# Nanobody design against an Acinetobacter DUF2541 family protein

The target is a DUF2541 family protein from Acinetobacter.

Target sequence: MWGKLFLLSFITIMINTSVQAVEVNSMRINGSIISIGDSESSLLKKAGKTSIRHSVHINRNNQSCSAREYNYRIDLQEYRVYICYSKVFQIDRINL

Starting nanobody, numbered sequentially along the chain: QVQLQESGGGLVQPGGSLRLSCAASGLTSSDVDMSWYRQAPGKERELVATTWAFDGSTQYADSVKGRFTISRDNAKNTVSLQMNSLKPEDTAVYYCNLLLNRGRYAYAYWGQGTQVTVSS

Predicted complex (target, then binder):
Amino acid sequence: MWGKLFLLSFITIMINTSVQAVEVNSMRINGSIISIGDSESSLLKKAGKTSIRHSVHINRNNQSCSAREYNYRIDLQEYRVYICYSKVFQIDRINL
Amino acid sequence: QVQLQESGGGLVQPGGSLRLSCAASGLTSSDVDMSWYRQAPGKERELVATTWAFDGSTQYADSVKGRFTISRDNAKNTVSLQMNSLKPEDTAVYYCNLLLNRGRYAYAYWGQGTQVTVSS
């Protein structure tokens, strides 16, 4: 009896709750566009300060850095902007 | 499995206050970004407020700054929205949103919504 209920709940969770970050080339925020290669100062001027997480990040060119990750909520999306060497290194989007 | 329990909606006069609450059970970590969204009839769902897990920083929609306060209790996995100085324009269904962070992917959970009606 319990195993059947657990199985149904597990299947539902796996199908409907997981969201995966998608790499994108830009983020539109506050009437401006943030793109790969933009400076960190340009990001902060256009998008404002927000939550910062620190991580080691490896981009699609196998470059690694001690990154600053800036997180923004825009509409039904979260954008994660990774700063390496004071520049936008990668942008991930999560659809909520 | 994660379950969300929203509470605190209702009918209130302009200038009144309400406190929304959303309690989560079944979370596997505290690395959870917690948010409130709202949707008025005929409009798209919009962000009201967010509080991020790792530094407790917040983001507010301009229309609610100074009137609404988001807060969280990590021991109870609960996010709340104190809504003061309510206006008819705040009338909407309010949704709790939790984003459980797992590296490059996440798990998103939505509450069923709670109605807030501000009318004279």

None of these binders has been made or assayed, so all structures and effects on binding are computed predictions.

## CDR2 and the surroundings of target Arg73

Trial 1 makes the CDR2 mutation F54Y, and predicted binding is about the same as for the starting design, the first reference. Binder Phe54 rests against target Ser51, Ile52 and Arg53. Tyrosine keeps the contacts with Ile52 and Arg53, but its hydroxyl finds no steady partner. The mutation is not kept.

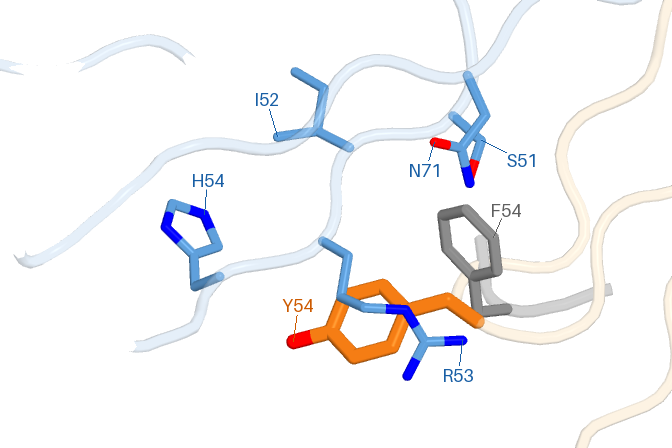
F54Y near target Ser51, Ile52 and Arg53, with the old side chain in gray, the new one in orange and target residues in blue. The close-ups each come from a single predicted structure, whose polar contacts are dashed; some don't hold up in repeat predictions, and the text doesn't count them.

Trial 2 combines S35R in CDR1 with T50Q in CDR2 and is predicted to impair binding severely. In the reference, binder Ser35 hydrogen-bonds to target Arg73, and binder Thr50 lies against the same residue. The variant cannot be placed reliably on the target. Longer side chains could crowd Arg73, and a new arginine could repel it, but the two effects cannot be separated.

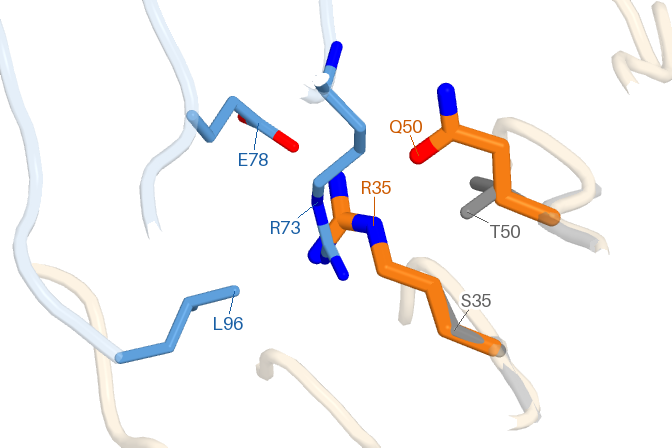
S35R and T50Q, laid onto the reference pose, near target Arg73, Glu78 and Leu96.

## CDR3 and the target's nonpolar residues

In trial 3, the CDR3 mutations L99M and A106G bring a large predicted loss, with no dependable binding pose. Binder Leu99 normally touches target Ile94 and Leu96, while the backbone of binder Ala106 hydrogen-bonds to that of target Val19. Methionine and glycine both add flexibility, so either might unsettle this part of the loop.

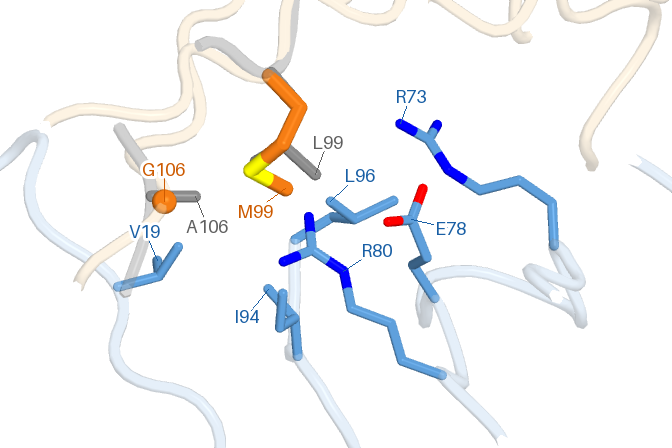
L99M and A106G, overlaid on the reference pose, with target Val19, Ile94 and Leu96.

Trial 4 introduces A106L alone, and the modelled interface improves. Leucine preserves the backbone bond to target Val19 and adds side-chain contact with Val19 and Ile94. Covering these nonpolar residues probably outweighs the contacts lost elsewhere, between binder Tyr37 and target Leu96 and between binder Tyr105 and target Gln20. This design becomes the reference.

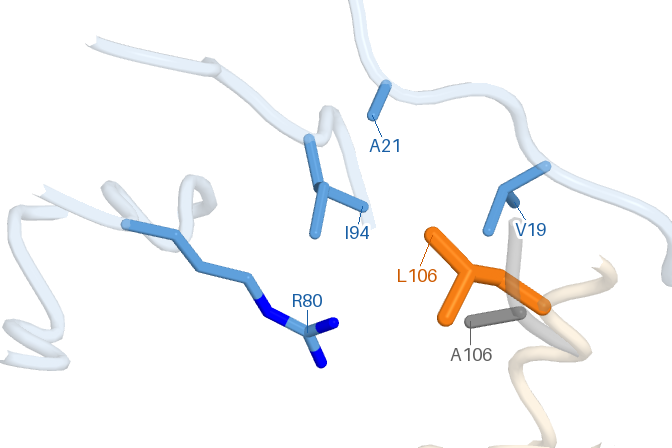
A106L beside target Val19, Ala21 and Ile94.

Trial 5 pairs T50I with L99I and is expected to reduce affinity. Binder Ile50 only grazes target Arg73, which threonine lay against. Binder Ile99 keeps target Leu96 but loses Ile94, perhaps because it branches closer to the backbone than leucine. Binder Gln59 also lets go of Arg73, and a new salt bridge from binder Asp33 to target Arg80 apparently does not compensate. Either mutation could be responsible, and neither is kept.

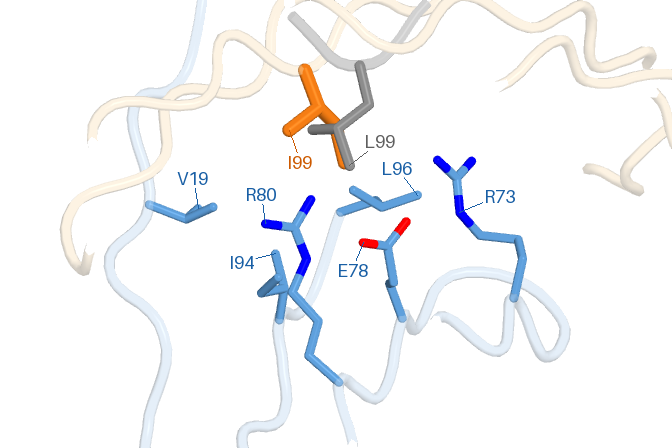
L99I among target Arg73, Ile94 and Leu96.

## The face bearing target Arg53, Glu78 and Arg80

With D31Y in CDR1 and W52Y in CDR2, the modelled interface deteriorates in trial 6. Binder Asp31 had formed a salt bridge with target Arg53, which tyrosine hardly reaches. Binder Trp52 had spread across target Ser51, Asn71, Tyr72, Arg73 and Glu78, whereas the smaller ring retains only Ser51 and Asn71. Both positions give up contacts, so this trial alone cannot divide the blame.

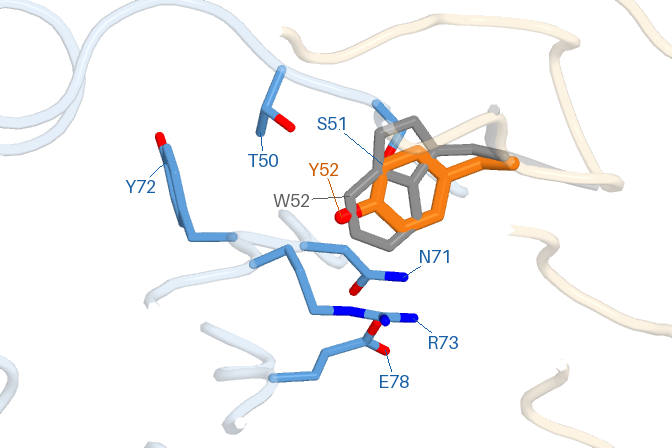
W52Y against target Ser51, Asn71, Tyr72, Arg73 and Glu78.

Trial 7 makes D31N, with essentially no change in predicted binding. The neutral amide loses the salt bridge to target Arg53 and has no lasting contact, while binder Trp52 gains a hydrogen bond to target Glu78. The bridge thus seems dispensable, which points toward W52Y in trial 6, although a bulky tyrosine at 31 could carry its own cost. The reference keeps Asp31.

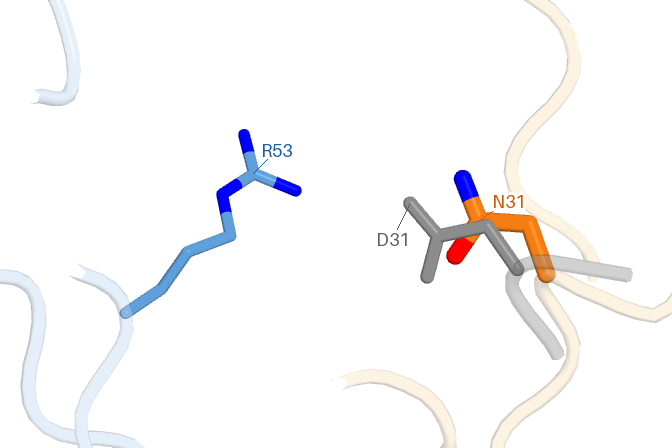
D31N next to target Arg53.

R102L, in trial 8, also leaves expected affinity about where it was. Neither arginine nor leucine at this CDR3 position holds a steady contact with the target, which probably explains why so large a chemical change matters so little. It is not carried forward.

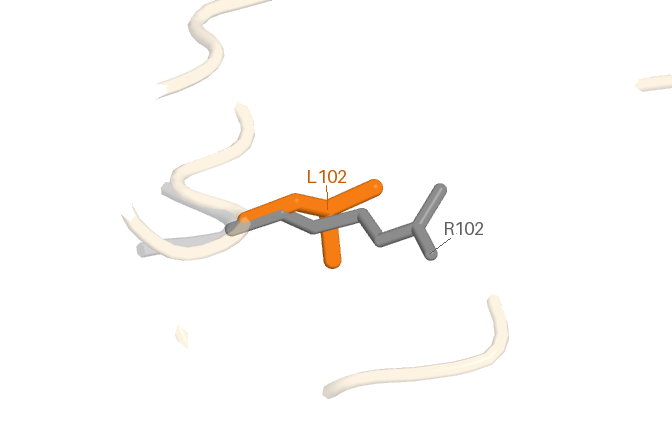
R102L, with no target residue close enough to be drawn.

Trial 9 joins N101Q to the reversion L106A and is predicted to impair binding. Binder Asn101 hydrogen-bonds to target Arg80, and the longer glutamine reaches Glu78 as well. Alanine at 106 keeps the backbone bond and touches target Ile94, but loses its nonpolar contact with Val19. The backbone bond between binder Ala108 and target Thr17 disappears too. Given trial 4, removing the leucine is the likelier cause, and the reference stands.

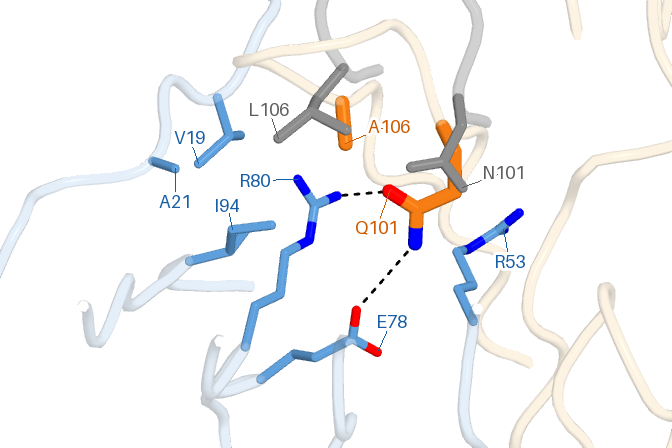
L106A and N101Q with target Val19, Glu78, Arg80 and Ile94.

Trial 10 makes the single CDR1 mutation D33Y, and expected affinity falls sharply. Binder Asp33 sits close to target Glu78, a pairing of like charges that looks unfavorable, yet with tyrosine no convincing complex emerges. The ring may be too large for the site, or the aspartate may help balance the nearby target arginines.

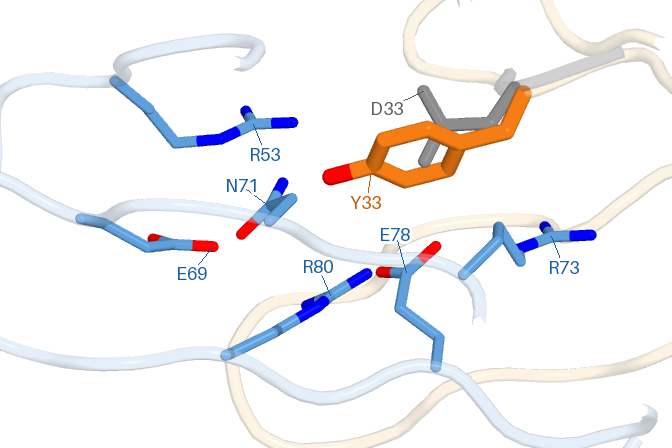
D33Y, placed on the reference pose, among target Arg53, Arg73, Glu78 and Arg80.

## CDR2 and CDR3 across the target's strands and loops

Q59E in CDR2 produces a large predicted loss in trial 11. Binder Gln59 lies along target Arg73 and hydrogen-bonds to its backbone. Glutamate abandons both interactions for a hydrogen bond to target Thr50, and binder Trp52 loses touch with target Tyr72. A plausible reason is that the amide can donate a hydrogen bond to a backbone carbonyl, which a carboxylate cannot do.

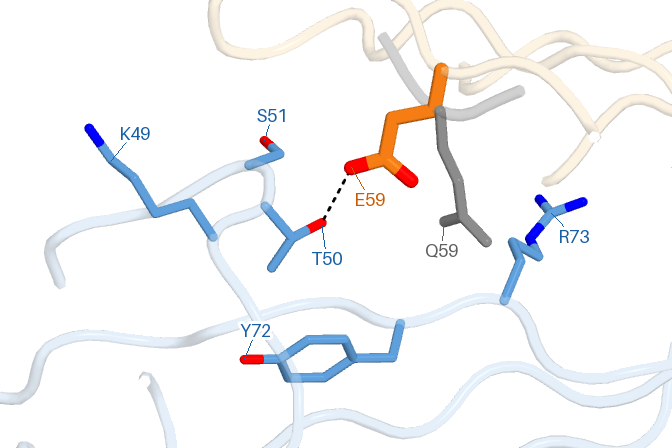
Q59E near target Thr50, Tyr72 and Arg73.

Trial 12 combines N101Q with Y105D in CDR3 and is predicted to improve binding. Binder Gln101 hydrogen-bonds to target Arg80 just as asparagine did, and neither tyrosine nor aspartate at 105 has a steady target contact. Binder Ala108 newly touches target Leu96, but that also happened in the unfavorable trials 6 and 11. The contacts therefore do not explain the gain, and neither mutation can be credited alone. Both enter the new reference, alongside A106L.

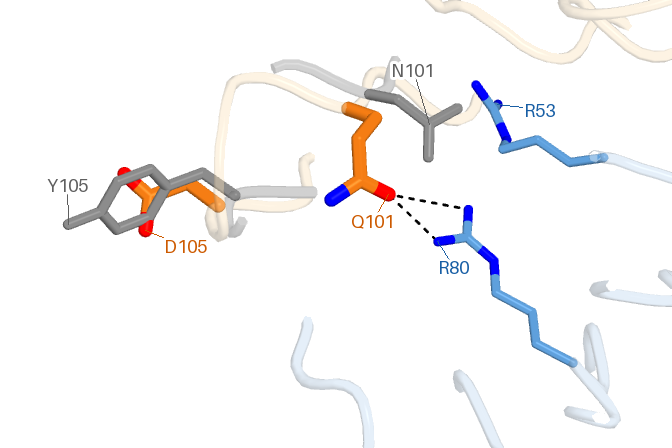
N101Q and Y105D with target Arg53 and Arg80.

In trial 13, F54R and N97D are expected to reduce affinity greatly, and the binder's placement becomes uncertain. Binder Phe54 had rested on target Ile52 and Arg53, where an arginine would bring like charges together. Binder Asn97, in CDR3, had hydrogen-bonded to target Arg73. Aspartate might seem a natural partner there, but a charge could be costly in so enclosed a spot. Which mutation does the damage is unresolved.

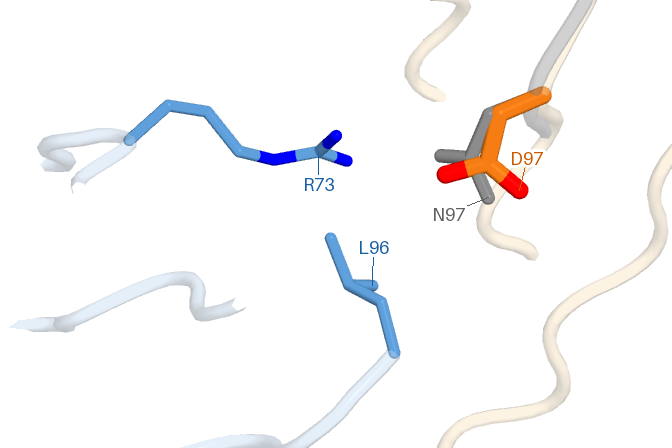
N97D, superimposed on the reference pose, beside target Arg73 and Leu96.

Trial 14 brings F54W and Q101R, and the modelled interface is neither clearly better nor worse. Binder Trp54 stays against target Arg53 and trades the contact with Ile52 for a hydrogen bond to its backbone. Binder Arg101 gives up the hydrogen bond to target Arg80 and forms a salt bridge with Glu69, while pressing against the positively charged Arg53 and Arg80. Attraction and repulsion may roughly cancel. The reference is unchanged.

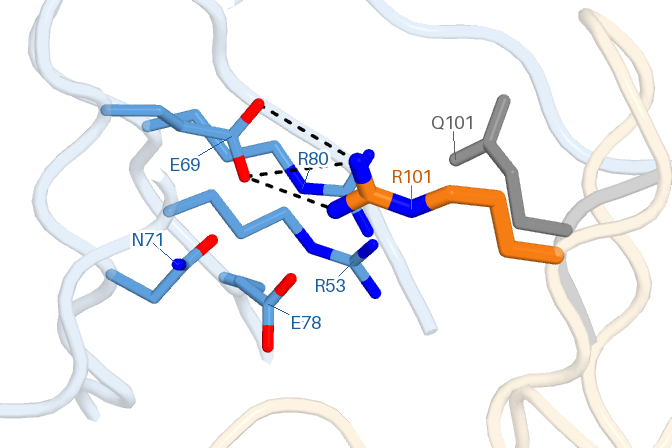
Q101R among target Arg53, Glu69 and Arg80.

L99F and A108S together give a predicted loss in trial 15. Binder Phe99 still touches target Ile94 and Leu96 but lacks leucine's contact with Glu78. Binder Ser108, like alanine, bonds to the backbone of target Thr17 and meets Val19 and Leu96. Farther off, binder Asp31, Trp52 and Gln59 lose contacts with target Arg53, Tyr72 and Arg73, respectively. The larger ring may shift the binder, though a hydroxyl among nonpolar neighbors could also be to blame.

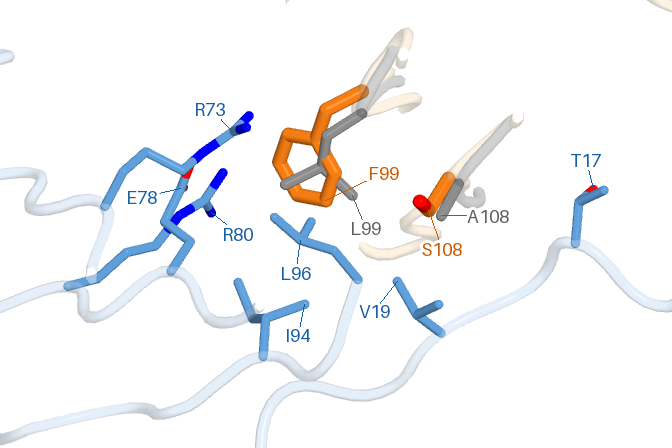
L99F and A108S with target Thr17, Val19, Glu78, Ile94 and Leu96.

Trial 16, with S57Y in CDR2 and L99E, is predicted to impair binding greatly and yields no trustworthy pose. Binder Ser57 had touched target Ser51 and hydrogen-bonded to its backbone, a close fit that tyrosine may be unable to reproduce. Glutamate at 99 would put a charge against the nonpolar target Ile94 and Leu96 and beside the acidic Glu78. Either mismatch might be enough.

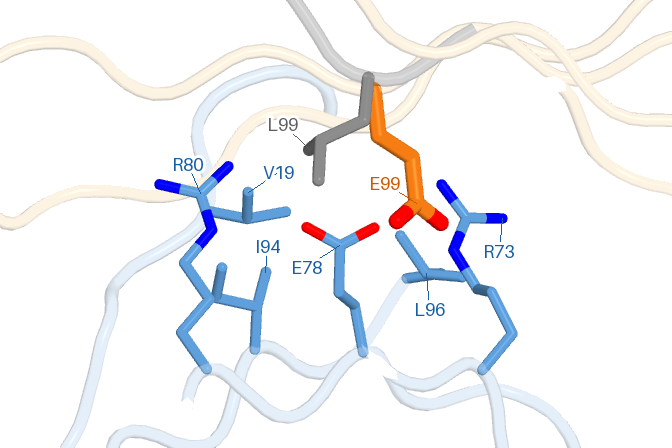
L99E, laid onto the reference pose, near target Glu78, Ile94 and Leu96.

For S57D and Y107N in trial 17, expected affinity holds roughly level. Binder Asp57 remains against target Ser51 without the backbone hydrogen bond. In CDR3, binder Asn107 exchanges tyrosine's contact with target Ser18 for contact and a hydrogen bond with Thr17. These sites may be tolerant, or the changes may offset each other. Neither mutation is retained.

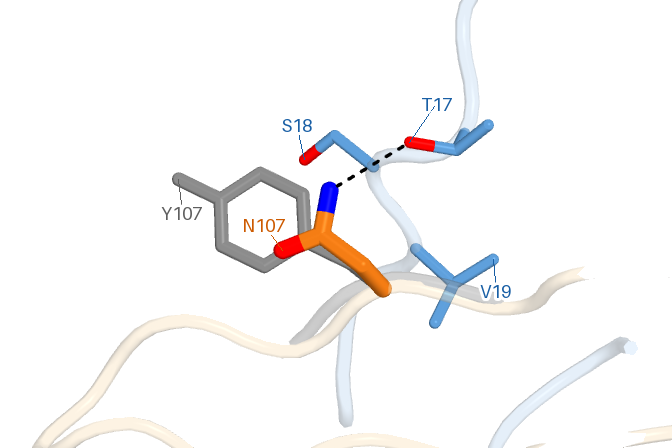
Y107N alongside target Thr17, Ser18 and Val19.

Trial 18 combines T50E with L99I, and the modelled interface deteriorates so much that no reliable pose remains. Binder Thr50 had touched target Arg73, and binder Leu99 had touched target Glu78, Ile94 and Leu96. L99I still allowed a pose in trial 5, so suspicion falls on glutamate, which may not fit beside Arg73 despite its opposite charge. The backgrounds differ, however, so this remains an inference.

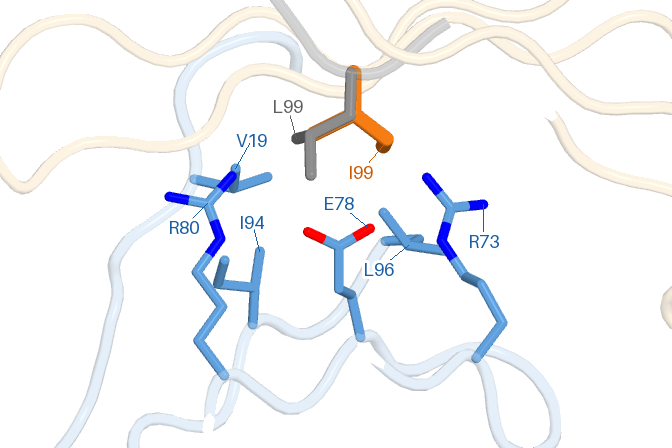
L99I, overlaid on the reference pose, with target Glu78, Ile94 and Leu96.

## What this target wants from a binder

The best design is the reference from trial 12, carrying N101Q, Y105D and A106L. It is predicted to bind far better than the starting nanobody, and its interface is modelled with confidence.

Final sequence: QVQLQESGGGLVQPGGSLRLSCAASGLTSSDVDMSWYRQAPGKERELVATTWAFDGSTQYADSVKGRFTISRDNAKNTVSLQMNSLKPEDTAVYYCNLLLQRGRDLYAYWGQGTQVTVSS

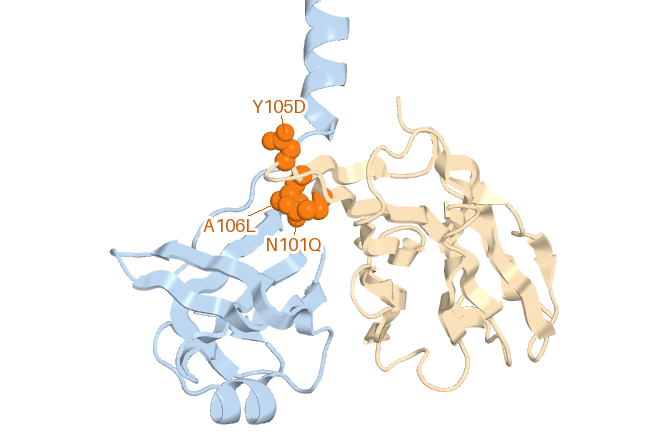
The whole final complex, with the target in pale blue, the binder in pale orange and the side chains that differ from the start as orange spheres.

The predictions favor a binder that surrounds target Arg73 with neutral side chains. Binder Ser35, Tyr37 and Asn97 hydrogen-bond to it, Leu47, Thr50 and the broad ring of Trp52 lie against it, and the amide of Gln59 binds its backbone. Every variant that adds a charge to this group shows a large predicted loss, although only Q59E does so as a lone mutation.

They also favor nonpolar cover for target Val19, Leu76, Ile94 and Leu96. Leucine at binder position 106 is the only improvement traced to a single mutation. It works alongside Leu99, Ala108 and the framework residues Tyr37 and Trp110, while the backbone at 106 and 108 pairs with target Val19 and Thr17. Leucine is the safest choice at 99, since every replacement fares worse, though always with a second mutation present.

Elsewhere, the models favor an aromatic ring at binder position 54, aspartate at 33, and Gln101 facing target Arg80 together with Asp105. Positions 31 and 102 tolerate asparagine and leucine, and 57 and 107 accept a joint polar substitution. The changes to avoid are added bulk at 33, loss of the amide at 59 and, less certainly, a smaller ring at 52 or longer side chains at 35 and 50.